# Designing a helical minibinder against DNA protection during starvation protein 2

The target is DNA protection during starvation protein 2, a member of the ferritin-like Dps family, which helps bacteria protect their DNA under stress. The site considered here is a mostly helical surface that mixes nonpolar and charged side chains.

Target sequence: MQIDIGIEPDQRKQIAGGLSRVLADSYTLYLKTHNFHWNVTGPMFQTLHLMFEAQYTELALAVDLIAERVRALGFPAPGTYKQFAELSAIREDDGVPKAEDMIRRLVEGHETTARTSREVFRVAEGANDQPTCDLLTQRMQVHEKTAWMLRSLLE

The binder has 92 residues and meets this surface with two helices.

Starting binder sequence: MEDIEARLAEARAERARVQFQLFRLFRQAARLQRQEASSGDGSGGGGDDERAEADRQRRQRLRRRLAAQIRAAMRRLRELDAEIRALRRALQ

The predicted pose of the binder on its target:
């Protein structure tokens, strides 16, 4: 059956493409946060270990919501490391940074994902795609609050 | 399915409250660790050694209490997320 939800196919394709970029950012950020959870050291270890776990756990749930919205719009969701590397605006890390640099890089990642979400929000809003707008509003709130909390640990 | 919608709204509201509590707990834990880092170890004579040890033990107990509260809030968030997911499926 053809999808008939009041959003034109070309608009659904553009929204799904944008959501696929948010998904890639979210998965890249998930891996980065998980990696830092494994490798963090120093006097803030206990707090950061737990905080990073809370963050990557939230991200793992979020990627399901984003991917399922791509599917609901009628398009395959990206799901490979190669696809995420091509789509994401978040840079990967090659080493184990010190705890303060881990925090800085996570702030950058959350802000990047918020910017990507804000860009895609405009596309969804223009197509009257309110369920996608609501999802992206929630994602922006989470990322902006998380960046604020992480930044506060630096001063 | 109005009952399911009401339960979903309640679960989402509780999730927001728990997430705000978790945020406050993380800030408390971070503040404690910044205070420990800035105070340094300036212990001196024997009386100061006993006081410094008592302060370290007190801070350790507080850290353990905060960690337990953080873990409890994280567990509650996981339970609420699972409940929200189940309620969303019931609406499909």
């Amino acid at each position: 059956m053809q999808i008939d939800i009041g959003i034109e196919p070309d608009q659904r394709k553009q929204i799904a493409g944008g959501l696929s970029r948010v998904l890639a950012d979210s998965y890249t950020l998930y891996l980065k946060t998980h990696n830092f959870h494994w490798n963090v050291t120093g006097p803030m270890f206990q707090t950061l270990h737990l905080m990073f776990e809370a963050q990557y756990t939230e991200l793992a749930l979020a990627v399901d919501l984003i991917a399922e919205r791509v599917r609901a719009l009628g398009f395959p969701a990206p799901g490979t490391y190669k696809q995420f590397a091509e789509l994401s605006a978040i840079r990967e890390d090659d080493g184990v940074p010190k705890a303060e640099d881990m925090i800085r890089r996570l702030v950058e990642g959350h802000e990047t994902t918020a910017r990507t979400s804000r860009e895609v929000f405009r596309v969804a809003e223009g197509a009257n795609d309110q369920p996608t707008c609501d999802l992206l509003t929630q994602r922006m709130q989470v990322h902006e609050k998380t960046a604020w909390m992480l930044r506060s640990l630096l001063e | 399915m109005e009952d399911i919608e009401a339960r979903l709204a309640e679960a989402r509201a509780e999730r927001a409250r728990v997430q705000f509590q978790l945020f406050r707990l993380f800030r408390q834990a971070a503040r404690l660790q910044r205070q420990e880092a800035s105070s340094g170890d300036g212990s001196g004579g024997g009386g100061d050694d006993e006081r410094a040890e008592a302060d370290r033990q007190r801070r350790q107990r507080l850290r353990r209490r905060l960690a337990a509260q953080i873990r409890a809030a994280m567990r509650r968030l996981r339970e609420l997320d699972a409940e929200i997911r189940a309620l969303r499926r019931a609406l499909q």

On the binder's first helix, Phe23 rests against the target's Trp148 and Met149, Phe26 against its Leu50 and Met51, and Gln33 against its Met44. The second helix follows the target from Leu50 to Asp64, touching it through binder residues Ile70, Arg71, Met74, Asp81 and Arg85.

Each candidate is made from the best design so far and compared with it. All structures and binding effects here are computed, and only experiments could confirm them.

## The second helix beside target Leu61

The first candidate changes binder aspartate 81 to arginine. The aspartate lies against the target's Leu61. The predicted affinity conferred by arginine trails that of the starting design. No reliable bound arrangement emerges, so there are no new contacts to interpret. A positive charge might seem suited to the nearby target Glu58, but a neighbouring opposite charge is evidently too little to go on.

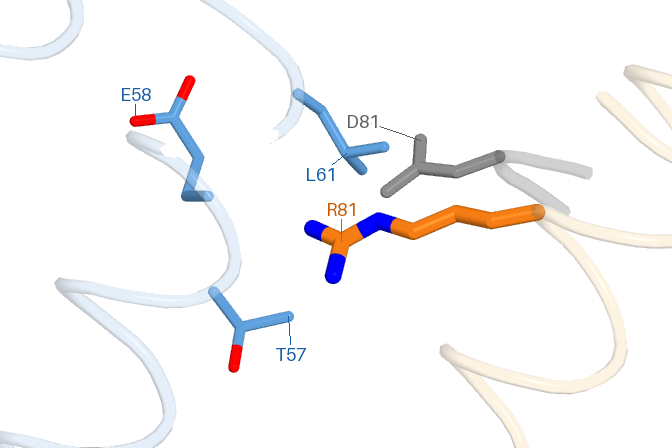
Binder aspartate 81 (gray) to arginine (orange), with target residues Thr57, Glu58 and Leu61 in blue. Each close-up shows one of several predicted models, with close polar atoms joined by dashes; the discussion ignores those that don't recur across predictions.

At the same position beside target Leu61, the next candidate changes aspartate 81 to tryptophan. Against the starting design, modelled binding is roughly a tie. The large ring keeps the contact with Leu61 and also reaches the target's Leu65. Added nonpolar contact need not bring a net gain, and the substitution is not kept.

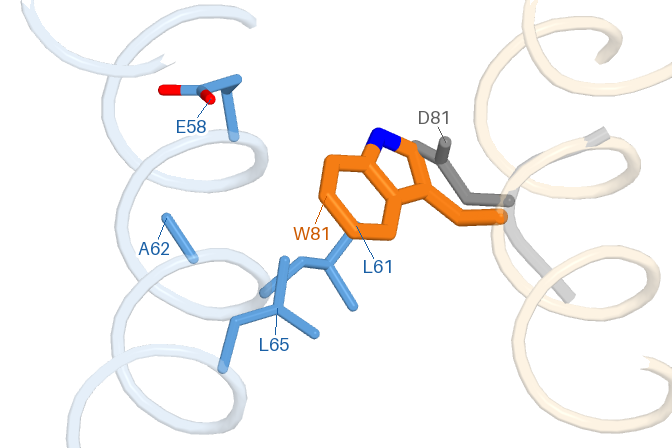
Aspartate 81 to tryptophan, with target Glu58, Leu61, Ala62 and Leu65.

## The first helix around target Trp148 and Met149

Now binder phenylalanine 23, whose ring sits on the target's Trp148 and Met149, changes to leucine. With leucine installed, the design is predicted to be a far inferior binder. It can no longer be placed on the target with confidence. Leucine is nonpolar but smaller and not flat, which suggests that this patch needs the broad face of an aromatic ring.

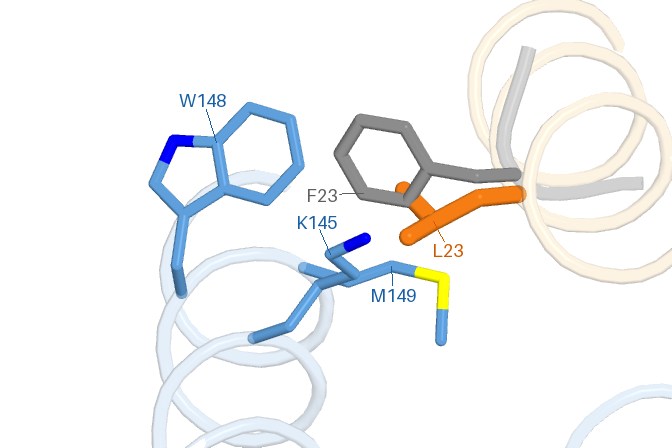
Phenylalanine 23 to leucine, with target Lys145, Trp148 and Met149.

Another candidate changes phenylalanine 23 to arginine, again replacing the ring on target Trp148 and Met149. Its computed affinity falls below that of the starting design, and its bound position is uncertain. Arginine can stack on tryptophan, but here it would put a charge on a nonpolar patch near the target's positive Lys145, a plausible cost.

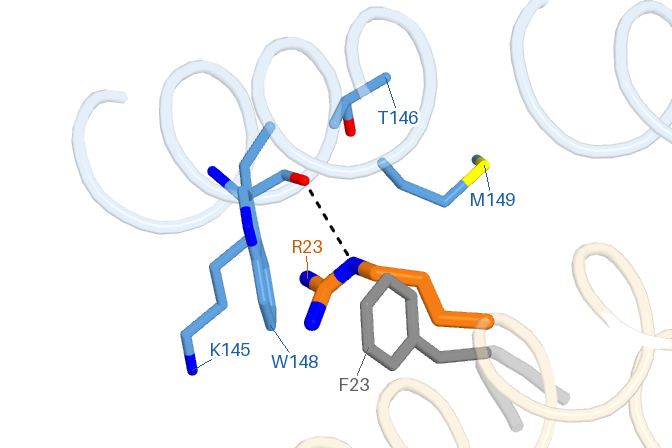
Phenylalanine 23 to arginine, with target Lys145, Thr146, Trp148 and Met149.

## Both helices along target Gln46 to Ala54

The next substitution is binder leucine 22 to isoleucine, at a first-helix position that only grazes the target's Ala54. In predicted binding, the advantage goes to the starting design by a wide margin. The candidate has no dependable placement, and so faint an original contact does not explain the loss. Isoleucine branches close to the backbone and may disturb the binder's own helix or packing.

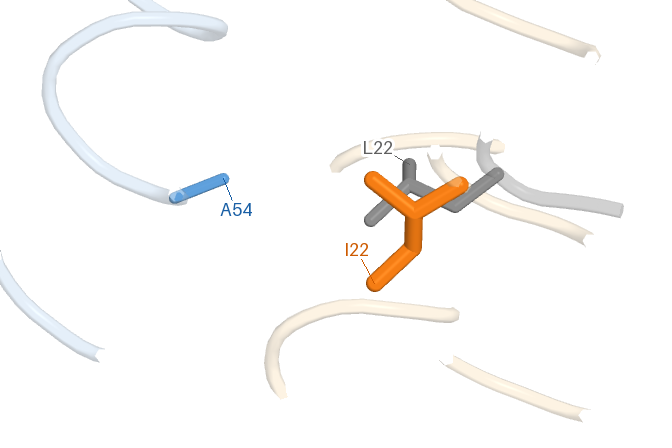
Leucine 22 to isoleucine, with target Ala54.

Two second-helix substitutions come together: arginine 63 to glutamate and methionine 74 to tryptophan. Arg63 brushes the target's Gln46, while Met74 lies on its Glu53 and Ala54. With both installed, the design is expected to bind less well, and no convincing complex is found. Tryptophan may be too bulky here, or the charge reversal may be unfavorable, but their effects cannot be separated.

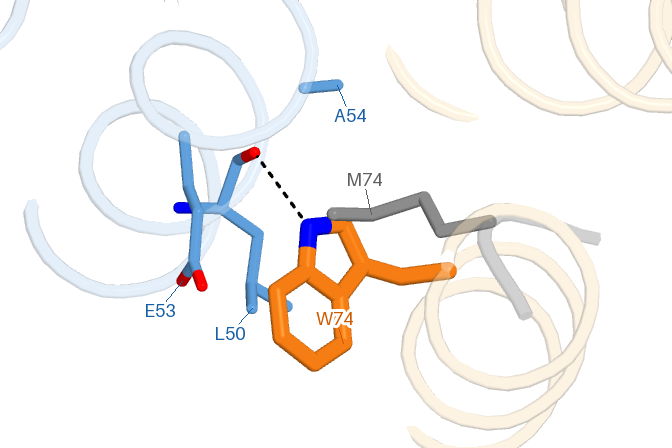
Methionine 74 to tryptophan, with target Leu50, Glu53 and Ala54.

Another pair changes binder phenylalanine 23 to tryptophan and alanine 67 to serine. Phe23 covers target Trp148 and Met149, and Ala67 lightly contacts target Gln46 and Leu50. The predicted affinity conferred by the pair about equals that of the starting design, which is retained. Trp23 covers the same patch, and Ser67 forms a hydrogen bond to Gln46. This fits an aromatic preference at position 23, although the two substitutions could be offsetting each other.

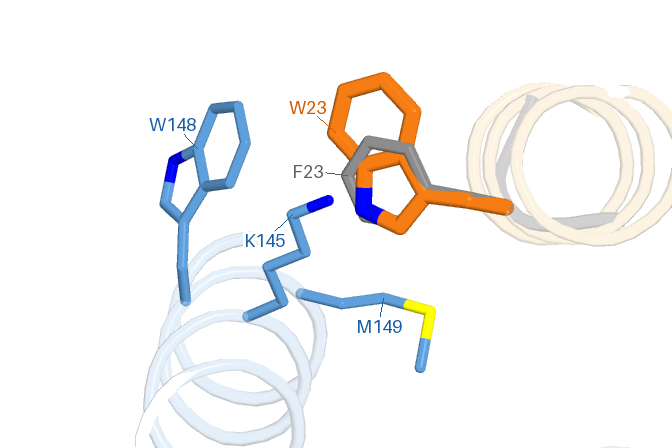
Phenylalanine 23 to tryptophan, with target Lys145, Trp148 and Met149.

## The second helix along target Leu61 to Leu65

Binder arginine 88, which only just reaches the target's Leu65, now changes to glutamate. Compared with the starting design, computed binding is about even, so arginine stays. Glu88 makes no lasting contact with the target. The charge reversal is probably tolerated because this position contributes little in the present arrangement.

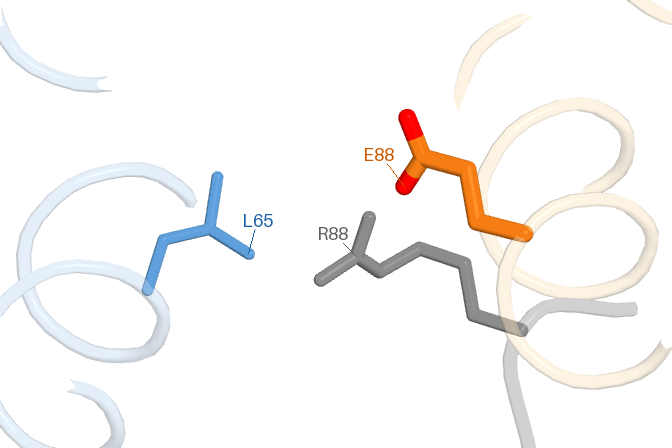
Arginine 88 to glutamate, with target Leu65.

The next candidate changes binder aspartate 81, the residue against target Leu61, to isoleucine. With this substitution, the design is predicted to be a weaker binder. Its placement is unreliable, so contacts offer no explanation. Since tryptophan also brings no gain here, simply matching Leu61 with a nonpolar partner appears insufficient.

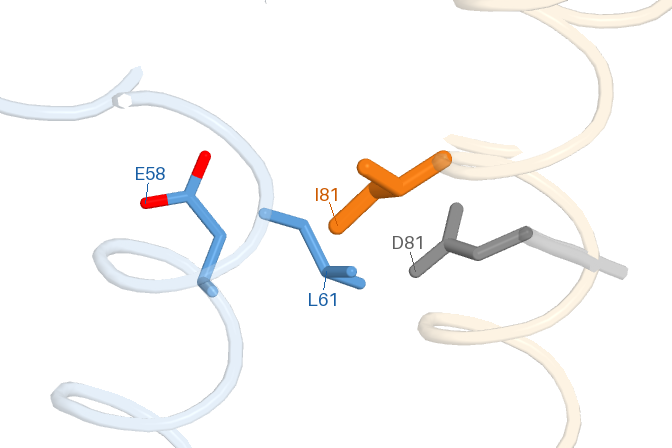
Aspartate 81 to isoleucine, with target Glu58 and Leu61.

One helical turn along, binder arginine 85 changes to asparagine. The arginine forms a salt bridge with the target's Asp64. The modelled affinity conferred by asparagine exceeds that of the starting design, and this candidate becomes the best design so far.

Asn85 gives up the salt bridge and only skims target Leu61 and Leu65. Elsewhere, however, binder Arg12 gains a salt bridge to target Asp134 and a contact with Gln138, while binder Arg63 settles against target Gln46. The shorter side chain may let the binder seat itself differently, so a substitution has to be judged across the whole interface.

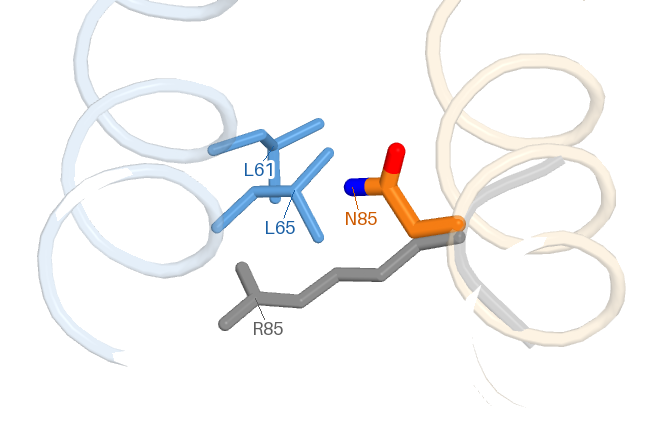
Arginine 85 to asparagine, with target Leu61 and Leu65 and the previous binder superimposed on the new pose.

## Along the length of the first helix

With Asn85 carried forward, binder alanine 37 changes to leucine. The alanine rests on Pro43 in a target loop. In predicted binding, the advantage lies with the best design so far. Leu37 still touches Pro43, but binder Phe26 loses contact with target Met149, and binder Arg34 with target Met44. The larger side chain may nudge the helix away from the surface.

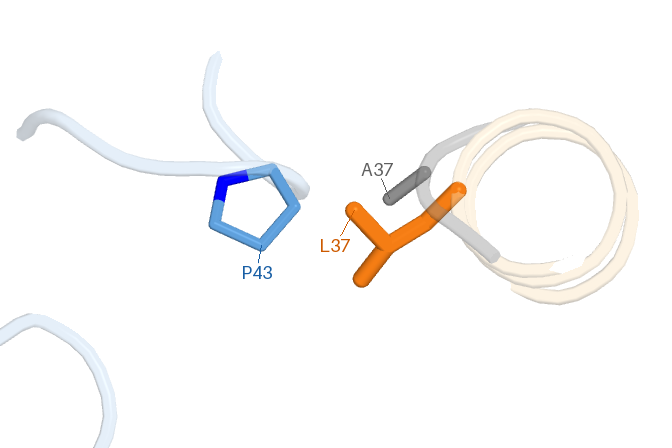
Alanine 37 to leucine, with target Pro43.

The next candidate combines binder alanine 16 to aspartate with arginine 63 to alanine. Ala16 has no consistent target partner, and Arg63 lies against the target's Gln46. With both installed, the design is expected to be a superior binder, and both are carried forward.

Asp16 forms a salt bridge with target Lys145. Ala63 has no stable target contact, and binder Ala37 loses its contact with target Pro43. The new charge pair is an attractive explanation, but neither substitution is tested alone, so the credit belongs to them jointly.

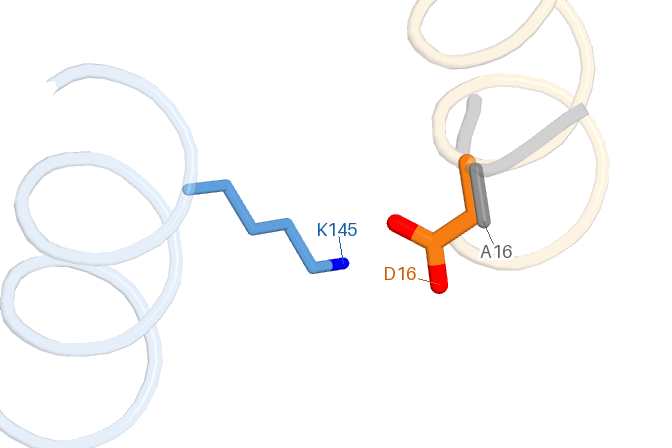
Alanine 16 to aspartate, with target Lys145.

Binder phenylalanine 26, at this stage nestled against target Thr47, Leu50 and Met51, changes to leucine. The computed affinity falls far short of that of the best design so far. Leu26 keeps Thr47 and Met51 but loses Leu50, as does binder Arg71. A new contact between binder Gln19 and target Met149 does not compensate. As at position 23, leucine seems unable to cover the surface that a ring covers.

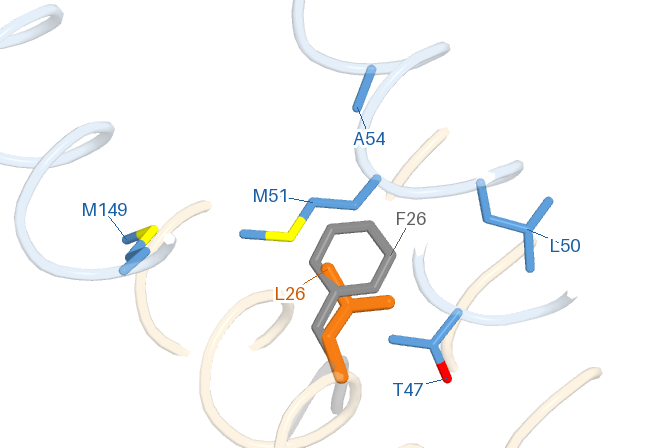
Phenylalanine 26 to leucine, with target Thr47, Leu50, Met51, Ala54 and Met149.

## Polar groups at target Asp64 and around Thr47

Binder asparagine 85, which by now rests on the target's Leu65, changes to lysine. Against the best design so far, predicted binding is essentially a tie, and asparagine stays. Lys85 touches target Asp64 and Leu65 and restores the salt bridge to Asp64, while binder Arg71 loses contact with target Leu50. Together with the arginine result, this suggests that the bridge brings little net benefit, as is common when water competes for charged groups.

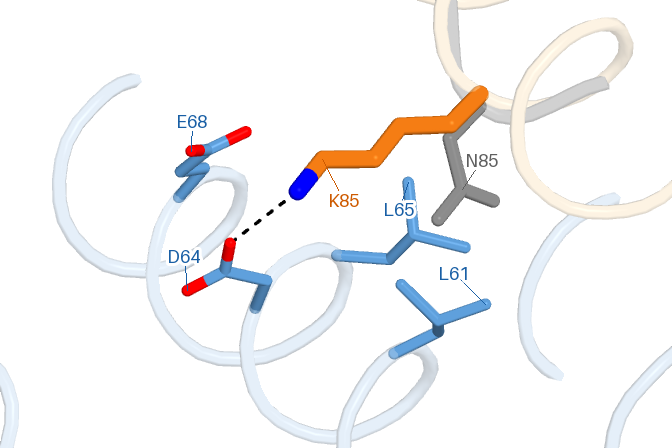
Asparagine 85 to lysine, with target Leu61, Asp64, Leu65 and Glu68.

On the first helix, binder glutamine 33 changes to glutamate. The glutamine touches target Met44 and forms a hydrogen bond to Thr47. With glutamate installed, the design is predicted to bind more strongly, and the substitution is kept.

Glu33 fits against target Pro43, Met44 and Gln46. It forms hydrogen bonds to the backbone of Phe45, Gln46 and Thr47, and to the Thr47 side chain. These residues begin a target helix, where backbone NH groups lack their usual partners and the helix carries a partial positive charge. A carboxylate suits such a site, which probably explains its advantage over a neutral amide of similar shape.

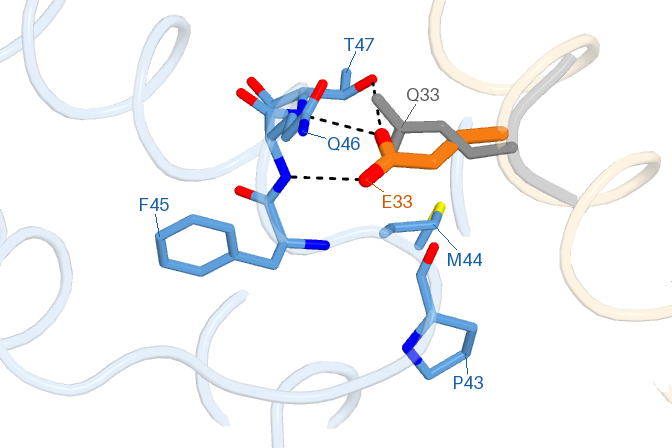
Glutamine 33 to glutamate, with target Pro43, Met44, Phe45, Gln46 and Thr47.

## The surface between target Leu65 and Pro131

The next substitution is binder arginine 88 to tryptophan. In the current complex, Arg88 forms a hydrogen bond to the backbone of target Pro131, makes a salt bridge with Asp134 and touches Leu135. The predicted affinity conferred by tryptophan exceeds that of the best design so far, and Trp88 is carried forward.

The ring lies against target Leu65 and Pro131 and forms a hydrogen bond to Asp134. Covering these nonpolar residues is probably worth more than the arginine's interactions. Notice that this position hardly meets the target in the starting design: a residue's role can change as other substitutions accumulate.

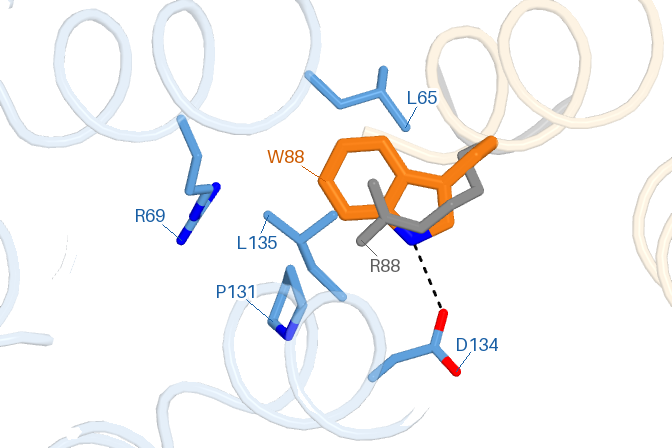
Arginine 88 to tryptophan, with target Leu65, Arg69, Pro131, Asp134 and Leu135.

Binder tryptophan 88 then changes to phenylalanine, replacing the ring that spans target Leu65 and Pro131 and bonds to Asp134. In modelled binding, the candidate is about level with the best design so far, so tryptophan stays. Phe88 touches Leu65 and Asp134 without the hydrogen bond, and binder Arg27 gains a hydrogen bond to target Ser152. Aromatic packing seems to be the main contribution at position 88, although the new bond elsewhere could mask a loss.

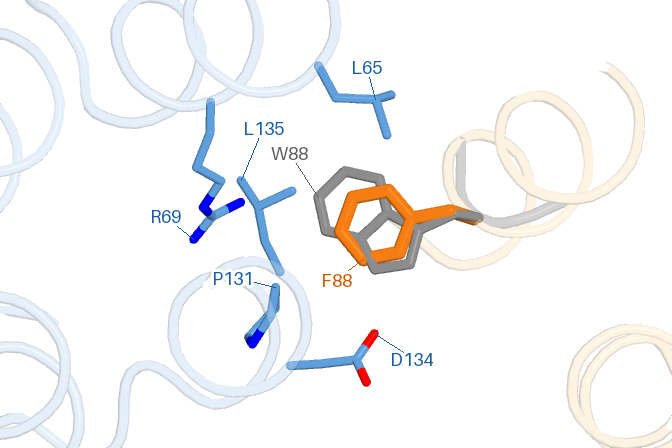
Tryptophan 88 to phenylalanine, with target Leu65, Arg69, Pro131, Asp134 and Leu135.

## The interface as a whole

The best design overall carries alanine 16 to aspartate, glutamine 33 to glutamate, arginine 63 to alanine, arginine 85 to asparagine and arginine 88 to tryptophan. It is predicted to bind far better than the starting design, and its interface is modelled with confidence.

Final binder sequence: MEDIEARLAEARAERDRVQFQLFRLFRQAARLERQEASSGDGSGGGGDDERAEADRQRRQRLARRLAAQIRAAMRRLRELDAEINALWRALQ

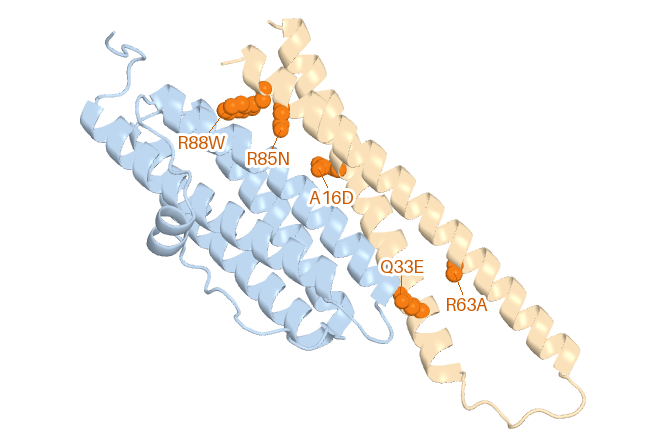
The whole final complex, with the target in pale blue, the binder in pale orange and the side chains that differ from the start as orange spheres.

The predictions favor aromatic side chains on the target's nonpolar patches. Binder Phe23 covers target Trp148 and Met149, binder Phe26 covers Leu50, Met51 and Ala54, and either tryptophan or phenylalanine at binder position 88 reaches Leu65. Binder Ile70 and Met74 add packing around target Leu50.

Among polar residues, the predictions favor glutamate at binder position 33, facing the exposed backbone of target Phe45 to Thr47. They also favor Asp16 opposite target Lys145, with the caution that it is tested only alongside Ala63. At position 85, asparagine or lysine serves, and the favored arrangement pairs binder Arg12 with target Asp134.

The predictions argue most strongly against leucine at binder positions 23 or 26 and isoleucine at 22, conservative as those substitutions look. They also disfavor arginine at 23, leucine in place of the small Ala37, arginine or isoleucine at 81, and Glu63 combined with Trp74. On this target, they favor broad rings on the nonpolar patches and a carboxylate at the start of the target helix, with room left for the binder to sit close.